Biochemist: The target is a DUF2922 domain-containing protein from Bacillaceae: MVKYKVTYHFNKDLTATRIIEAESKEDAMIAAKAEKVVRFEERGVLYEFNIEDVKMITVSEFAKVKAVKSIY

The starting binder is a nanobody, numbered sequentially along its chain: QVQLVESGGGSVQAGGSLRLSCAASGSISSFKIVGWFRQAPGKEREGVAALFIETDVKYYANSVKGRFTVSLDNAKNTVYLQMNSLKPEDTALYYCAAAEKFSSGPRRAEAYDYWGQGTQVTVSA

Folding the sequences together gives this model.
């Protein structure tokens, strides 16, 4: 199981990001767009928006983002 | 307390078809997701298919894509798994599962709150 960084893009300056645990990027993408009204809390911020207002969804491995920060 | 009951399992020869049913004691429309899982003897449970109730978004494992179809009948409060072109490797105990809140990929069994007891599917060569 992998943690994926899922970013919802509304325009180039407006985004919302969440973490989804899934077995693949495709699984994470399916979960990301499965609701008409998307609602989640991340780092103490509650997000809510209509999936129809999203212009693009990107999915990447969260471990990849964390590995860059965890230098040895 | 919501209960899920699977039915429609049985024995069939390779190439055959079966339709599994998952009936809920409460309103199935209260769920975010209903998923189908299977477990063969000596193997780990695996996610097979799922249906996001509000949007009708469907997931299928690669091993069953094109052969299995998940669907909802709101009037009967039931989710179905139509299994076509069955193979011996499809032999397993099949479970339906559901969750009212869901924030994971559809194959994450730990994210499902309610589980049926399972129905056996046996496919002979």
């Amino acid at each position: 199981m992998v943690k994926y960084k899922v970013t919802y893009h509304f325009n180039k300056d407006l985004t919302a990001t969440r973490i989804i645990e899934a077995e693949s990027k495709e699984d994470a993408m399916i979960a990301a767009k499965a609701e008409k009204v998307v609602r989640f809390e991340e780092r103490g911020v509650l997000y809510e928006f209509n999936i129809e207002d999203v212009k693009m969804i990107t999915v990447s491995e969260f471990a990849k983002v964390k590995a860059v920060k965890s230098i040895y | 307390q919501v209960q899920l009951v699977e039915s429609g399992g049985g024995s069939v020869q390779a190439g055959g078809s079966l339709r599994l049913s998952c009936a809920a004691s409460g309103s199935i429309s209260s769920f975010k997701i209903v998923g189908w899982f299977r477990q063969a003897p000596g193997k780990e449970r695996e996610g097979v298919a799922a249906l996001f109730i509000e949007t009708d978004v469907k997931y299928y494992a690669n091993s069953v894509k094109g052969r299995f179809t998940v669907s909802l009948d709101n009037a009967k409060n039931t989710v179905y798994l139509q299994m076509n072109s069955l193979k011996p490797e499809d032999t397993a105990l099949y479970y339906c599962a559901a969750a009212e809140k869901f924030s994971s990929g559809p194959r994450r069994a730990e994210a499902y709150d309610y589980w049926g007891q399972g129905t056996q599917v046996t496919v002979s060569a």

Structural biologist: Structures and outcomes alike are computed rather than measured, with each mutation judged from a predicted interface.

Biochemist: Binder Y59, in CDR2, rests against the target's helical I30. What does Y59->R do?

Structural biologist: The modelled interface deteriorates, so the starting sequence remains the baseline. No reliable pose emerges, but a charged side chain may suit hydrophobic I30 less than a ring does.

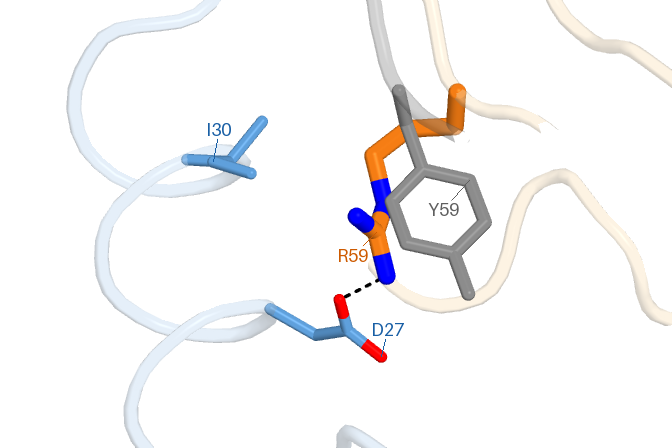
Y59->R near target D27 and I30, with the old side chain gray, the new one orange and target residues blue. Only one of the repeated predictions is pictured each time, with dashes for its possible hydrogen bonds; some don't hold up in repeat predictions, and the text doesn't count them.

Biochemist: Take F52->I, E54->H and G105->L together. F52 touches target I30 and A34, E54 touches K36, and G105, in CDR3, hydrogen-bonds backbone to backbone with E21.

Structural biologist: That is a predicted loss. The mutant cannot be placed confidently, and no single mutation can be blamed.

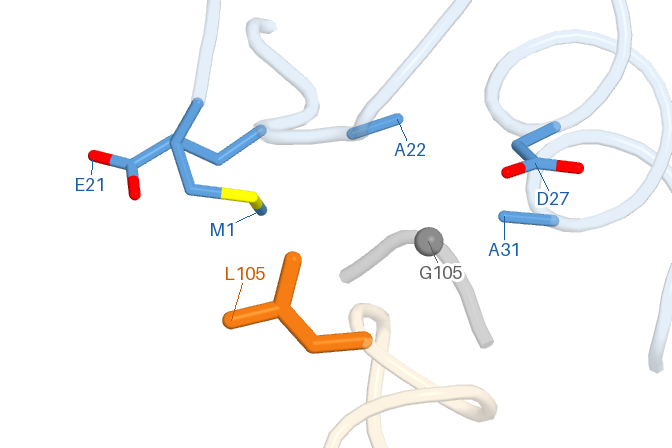
G105->L near target M1, E21 and A22.

Biochemist: What about K58->T, E100->R and P106->F? Only P106 has a steady contact, with target D27.

Structural biologist: The modelled interface improves, and all three enter the baseline. F106 lies against target D27 and I30, T58 grazes I30, and R100 has no steady partner. Binder F102 gains A31 and A34, and V57 gains K33, while the Y59–I30, G105–E21 and R108–M1 contacts disappear. Aromatic cover for the helix plausibly helps, though the credit cannot be divided.

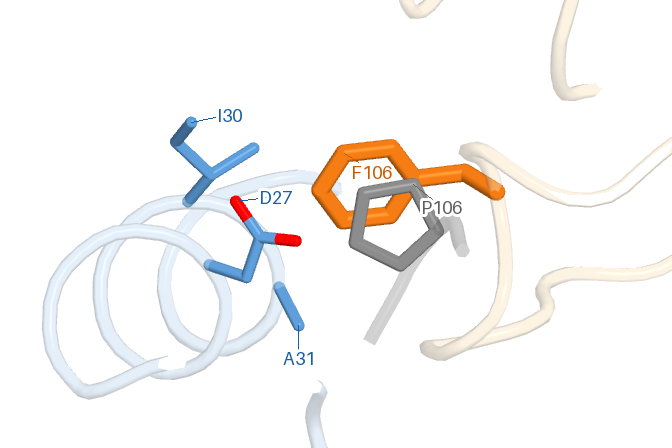
P106->F near target D27, I30 and A31.

Biochemist: G105 now only brushes target M1. And G105->L alone?

Structural biologist: It is predicted to strengthen binding and joins the baseline. L105 nestles against target M1 and A22, and binder R108 regains M1. Leucine probably supplies nonpolar surface that glycine lacks. Its earlier appearance came with other mutations and a different background, so a group's result need not describe each member.

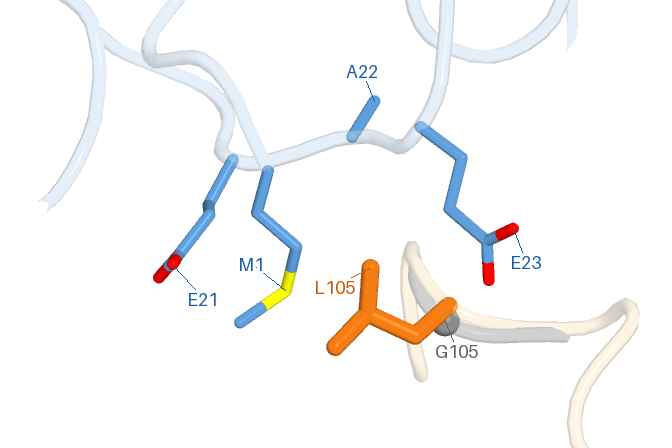
G105->L near target M1, E21, A22 and E23.

Biochemist: F31, in CDR1, has no steady target contact. How does F31->L fare?

Structural biologist: Predicted binding is essentially unchanged, so F31 stays. Leucine also sits away from the target.

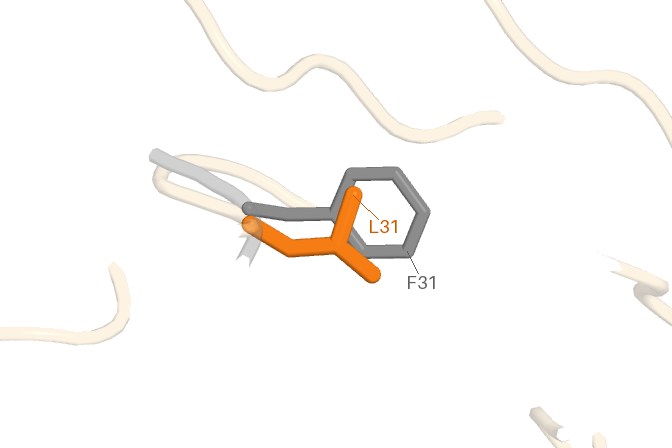
F31->L, with no target residue close enough to draw.

Biochemist: And D56->L, at a CDR2 position with no lasting contact?

Structural biologist: The modelled interface holds about level, and D56 stays. Leucine finds no partner, so the added hydrophobicity apparently has nothing to cover.

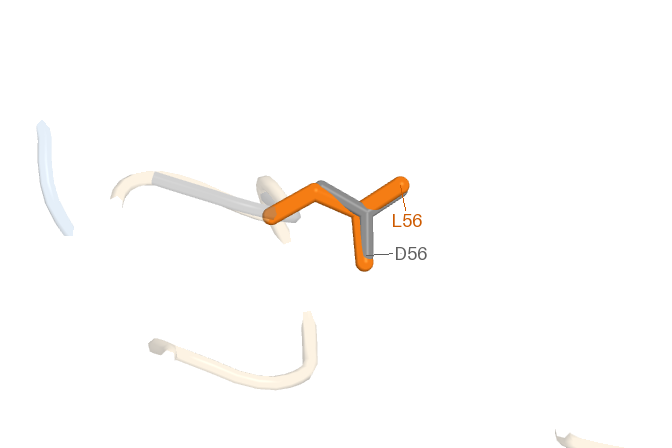
D56->L, with no target residue within drawing range.

Biochemist: Consider L105->Y, F106->P and E110->S. L105 touches target M1 and A22, F106 covers D27 and I30, and E110 has no steady partner.

Structural biologist: This mutant is expected to be a much weaker binder. Its pose is uncertain, but disturbing neighbouring hydrophobic contacts is a plausible cause.

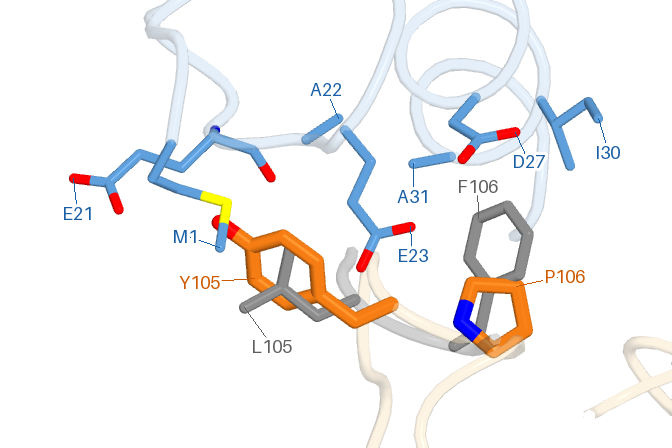
L105->Y and F106->P near target M1, A22, D27 and I30.

Biochemist: What if the noncontacting E110 changes alone, as E110->S?

Structural biologist: There is no appreciable predicted change, so E110 stays. Serine makes no steady contact either, which points to positions 105 and 106 for the previous loss.

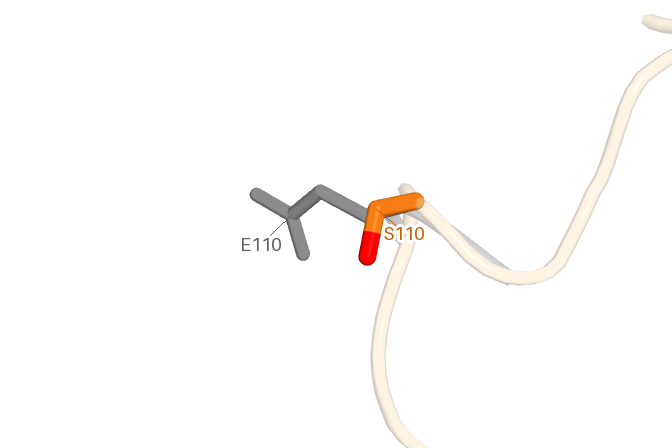
E110->S, with no target residue near enough to show.

Biochemist: How about E54->D, T58->M and S104->V? In the baseline, E54 hydrogen-bonds to the backbone of target K36, S104 to that of E21, and T58 grazes I30.

Structural biologist: The modelled interface deteriorates sharply. D54 hardly reaches K36, M58 has no steady contact, and V104 touches A31 instead of bonding to E21. Binder K32 loses its salt bridge to E35, and L105 loses A22. Shortening the acid and removing the hydroxyl could both contribute.

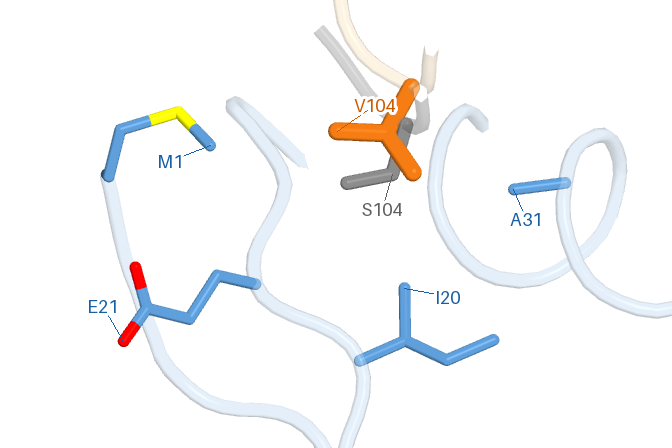
S104->V near target I20, E21 and A31.

Biochemist: And S103->N, S104->Y and A111->S? Of these, only S104 engages the target, through E21's backbone.

Structural biologist: They are expected to reduce affinity greatly. Y104 hydrogen-bonds to target R18 and touches R18, I20 and A31, while binder Y59 regains I30. N103 and S111 make no steady contact. The new contacts may not make up for the missing E21 bond, though the tyrosine's effect is not isolated.

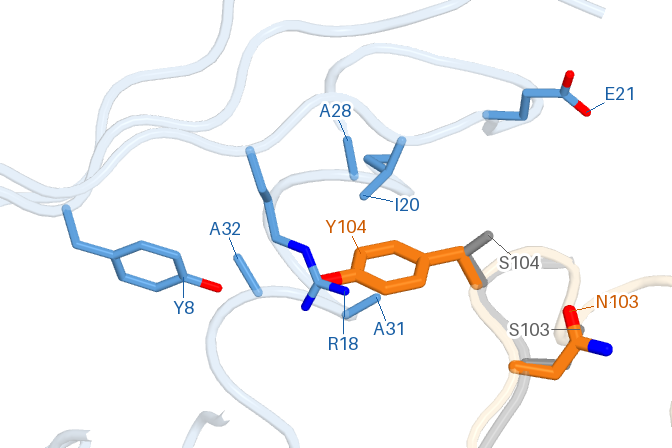
S104->Y and S103->N near target R18, I20, E21 and A31.

Biochemist: What comes of F102->Y, S104->A and F106->R? F102 lies on target A31, A34 and E35, S104 bonds to E21, and F106 covers D27 and I30.

Structural biologist: A large predicted loss, without a dependable pose. Adding polarity over the helix could be costly, as could removing serine's hydroxyl.

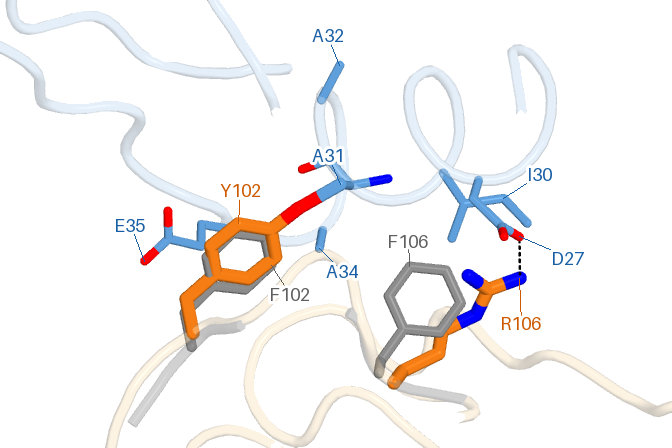
F102->Y and F106->R near target D27, I30, A31, A34 and E35.

Biochemist: S29, in CDR1, has no regular contact with the target. Does S29->L matter?

Structural biologist: Expected affinity stays about the same, and S29 is retained. Leucine remains out of reach of the target too.

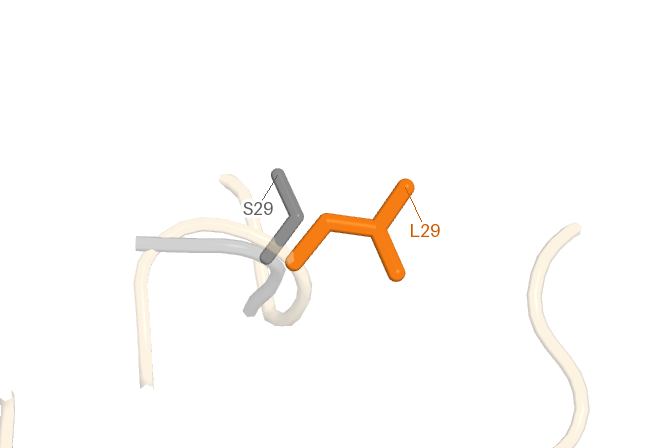
S29->L, with no target residue close enough to appear.

Biochemist: Take F102->P, S104->Y and R107->Q. F102 covers target A31, A34 and E35, S104 bonds to E21, and R107 forms a salt bridge with D27.

Structural biologist: They are predicted to weaken binding substantially. With no trustworthy pose, the cause is open, since an aromatic contact, a small hydrogen-bond donor and a positive charge all change at once.

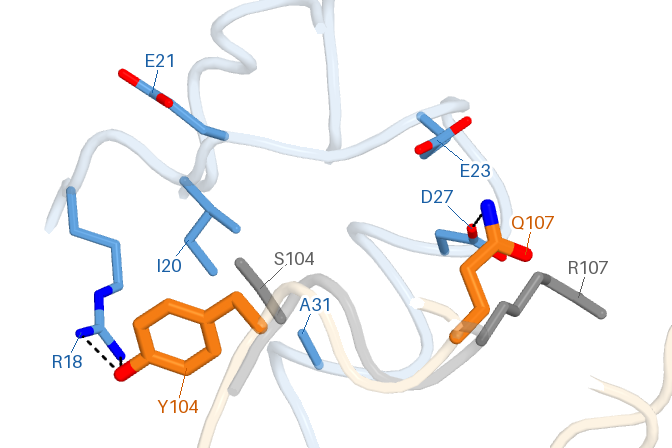
S104->Y and R107->Q near target R18, E21, E23 and D27.

Biochemist: V57 leans on target K33. What about V57->W?

Structural biologist: The modelled interface deteriorates markedly. W57 still touches K33, but binder F102 loses E35. The bulky ring may shift how the nanobody sits, although that contact change hardly explains so large a loss.

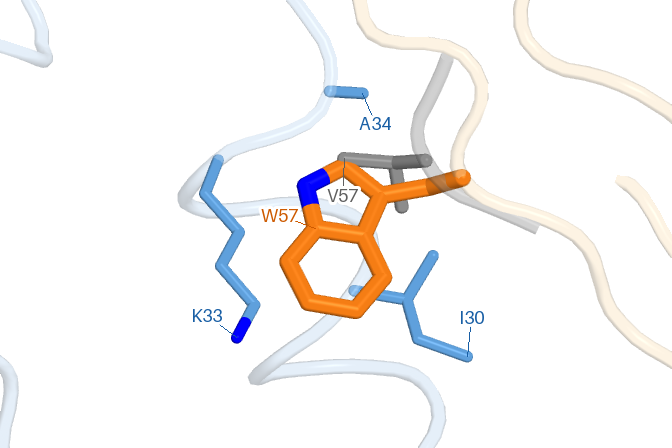
V57->W near target I30, K33 and A34.

Biochemist: And S104->D, L105->Y and F106->Y? The old residues meet the target at E21, at M1 and A22, and at D27 and I30, respectively.

Structural biologist: A far weaker binder is expected, and its placement is unresolved. Aspartate cannot donate serine's hydrogen bond and brings negative charge near E21, while the tyrosines add hydroxyls near nonpolar contacts. Any of these might contribute.

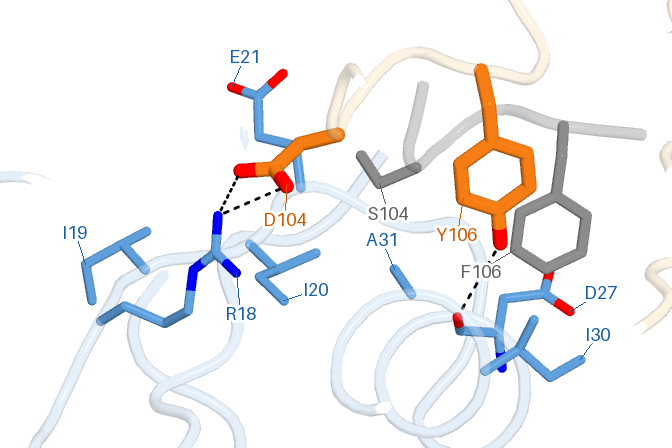
S104->D and F106->Y near target I20, E21, D27 and I30.

Biochemist: Consider K32->I, T55->N and V57->M. K32 forms a salt bridge with target E35, and V57 touches K33. T55 hydrogen-bonds to A34's backbone and fits against A34, E35 and K36.

Structural biologist: The predicted loss is large. I32 touches E35 without charge pairing, N55 bonds to K33's backbone instead, and M57 reaches I30 and K33. Losing the salt bridge and threonine's close fit may outweigh methionine's reach.

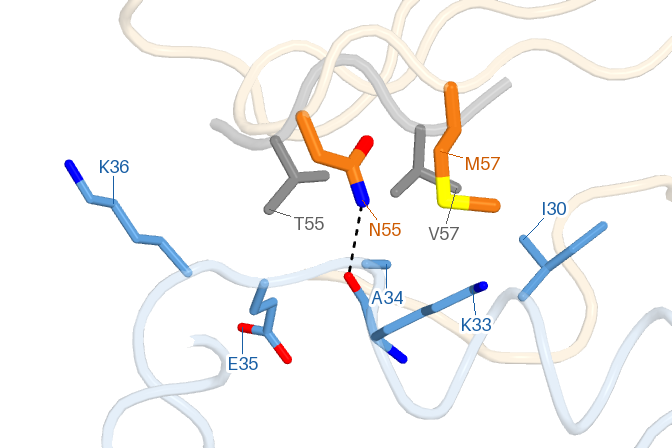
T55->N and V57->M near target I30, K33, A34, E35 and K36.

Biochemist: What about V57->Y, F102->R and R108->Y? V57 touches target K33, F102 covers A31, A34 and E35, and R108 touches M1 and forms a salt bridge with E23.

Structural biologist: Affinity is expected to fall steeply, and no convincing pose forms. Bulk at 57, charge against the alanines and the missing salt bridge are all possible causes.

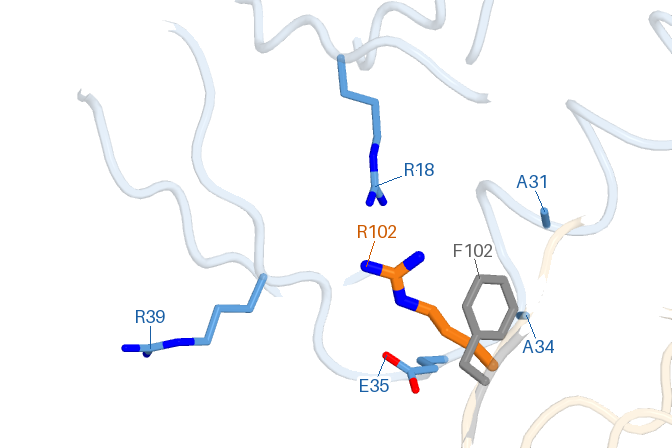
F102->R near target A31, A34 and E35.

Biochemist: And S104->T alone, where serine bonds to the backbone of target E21?

Structural biologist: It is predicted to weaken binding, so serine stays. T104 keeps the bond and adds contacts with target I20 and A31, but binder L105 loses A22 and R108 loses M1. The extra methyl probably nudges the loop, suggesting that size matters here as well as the hydroxyl.

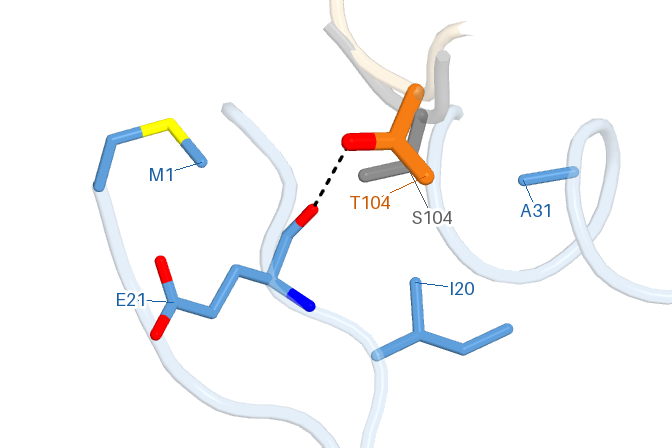
S104->T near target M1, I20, E21 and A31.

Biochemist: Which design comes out best overall?

Structural biologist: The baseline carrying K58->T, E100->R, G105->L and P106->F. It is expected to be a much stronger binder than the start, although its modelled interface is only moderately confident.

Its sequence is: QVQLVESGGGSVQAGGSLRLSCAASGSISSFKIVGWFRQAPGKEREGVAALFIETDVTYYANSVKGRFTVSLDNAKNTVYLQMNSLKPEDTALYYCAAARKFSSLFRRAEAYDYWGQGTQVTVSA

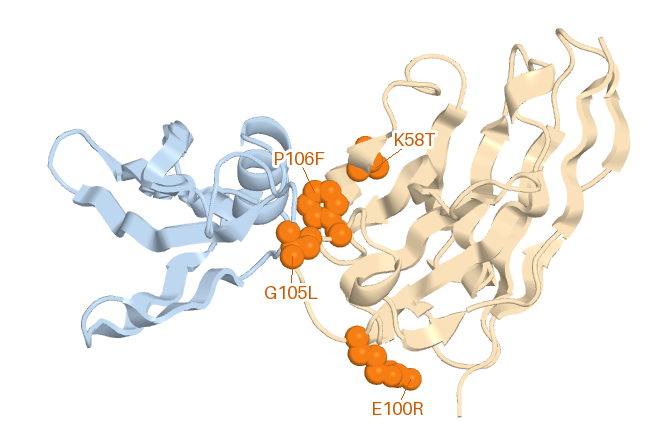
The whole complex, with the target pale blue, the binder pale orange and the changed side chains as orange spheres.

Biochemist: So what does this target want from a binder?

Structural biologist: The predictions favor hydrophobic cover for the target's helical I30 and A31 and adjoining A34, supplied by binder F52, F102 and F106, with L105 against target M1 and A22. Around that, positive binder residues pair with target acids: K32 with E35, R107 with D27 and R108 with E23. Binder E54, T55 and S104 hydrogen-bond to the target backbone at K36, A34 and E21, respectively.

The clearest evidence, from single mutations, favors leucine over glycine at binder position 105, a small serine at 104, a compact valine at 57 and tyrosine over arginine at 59. The other preferences rest on modelled contacts and combined mutations. The predictions argue against enlarging 57 or 104 and, less directly, against making the aromatic contacts polar or removing the salt bridges. Changes at the noncontacting positions 29, 31, 56 and 110 offer no predicted benefit.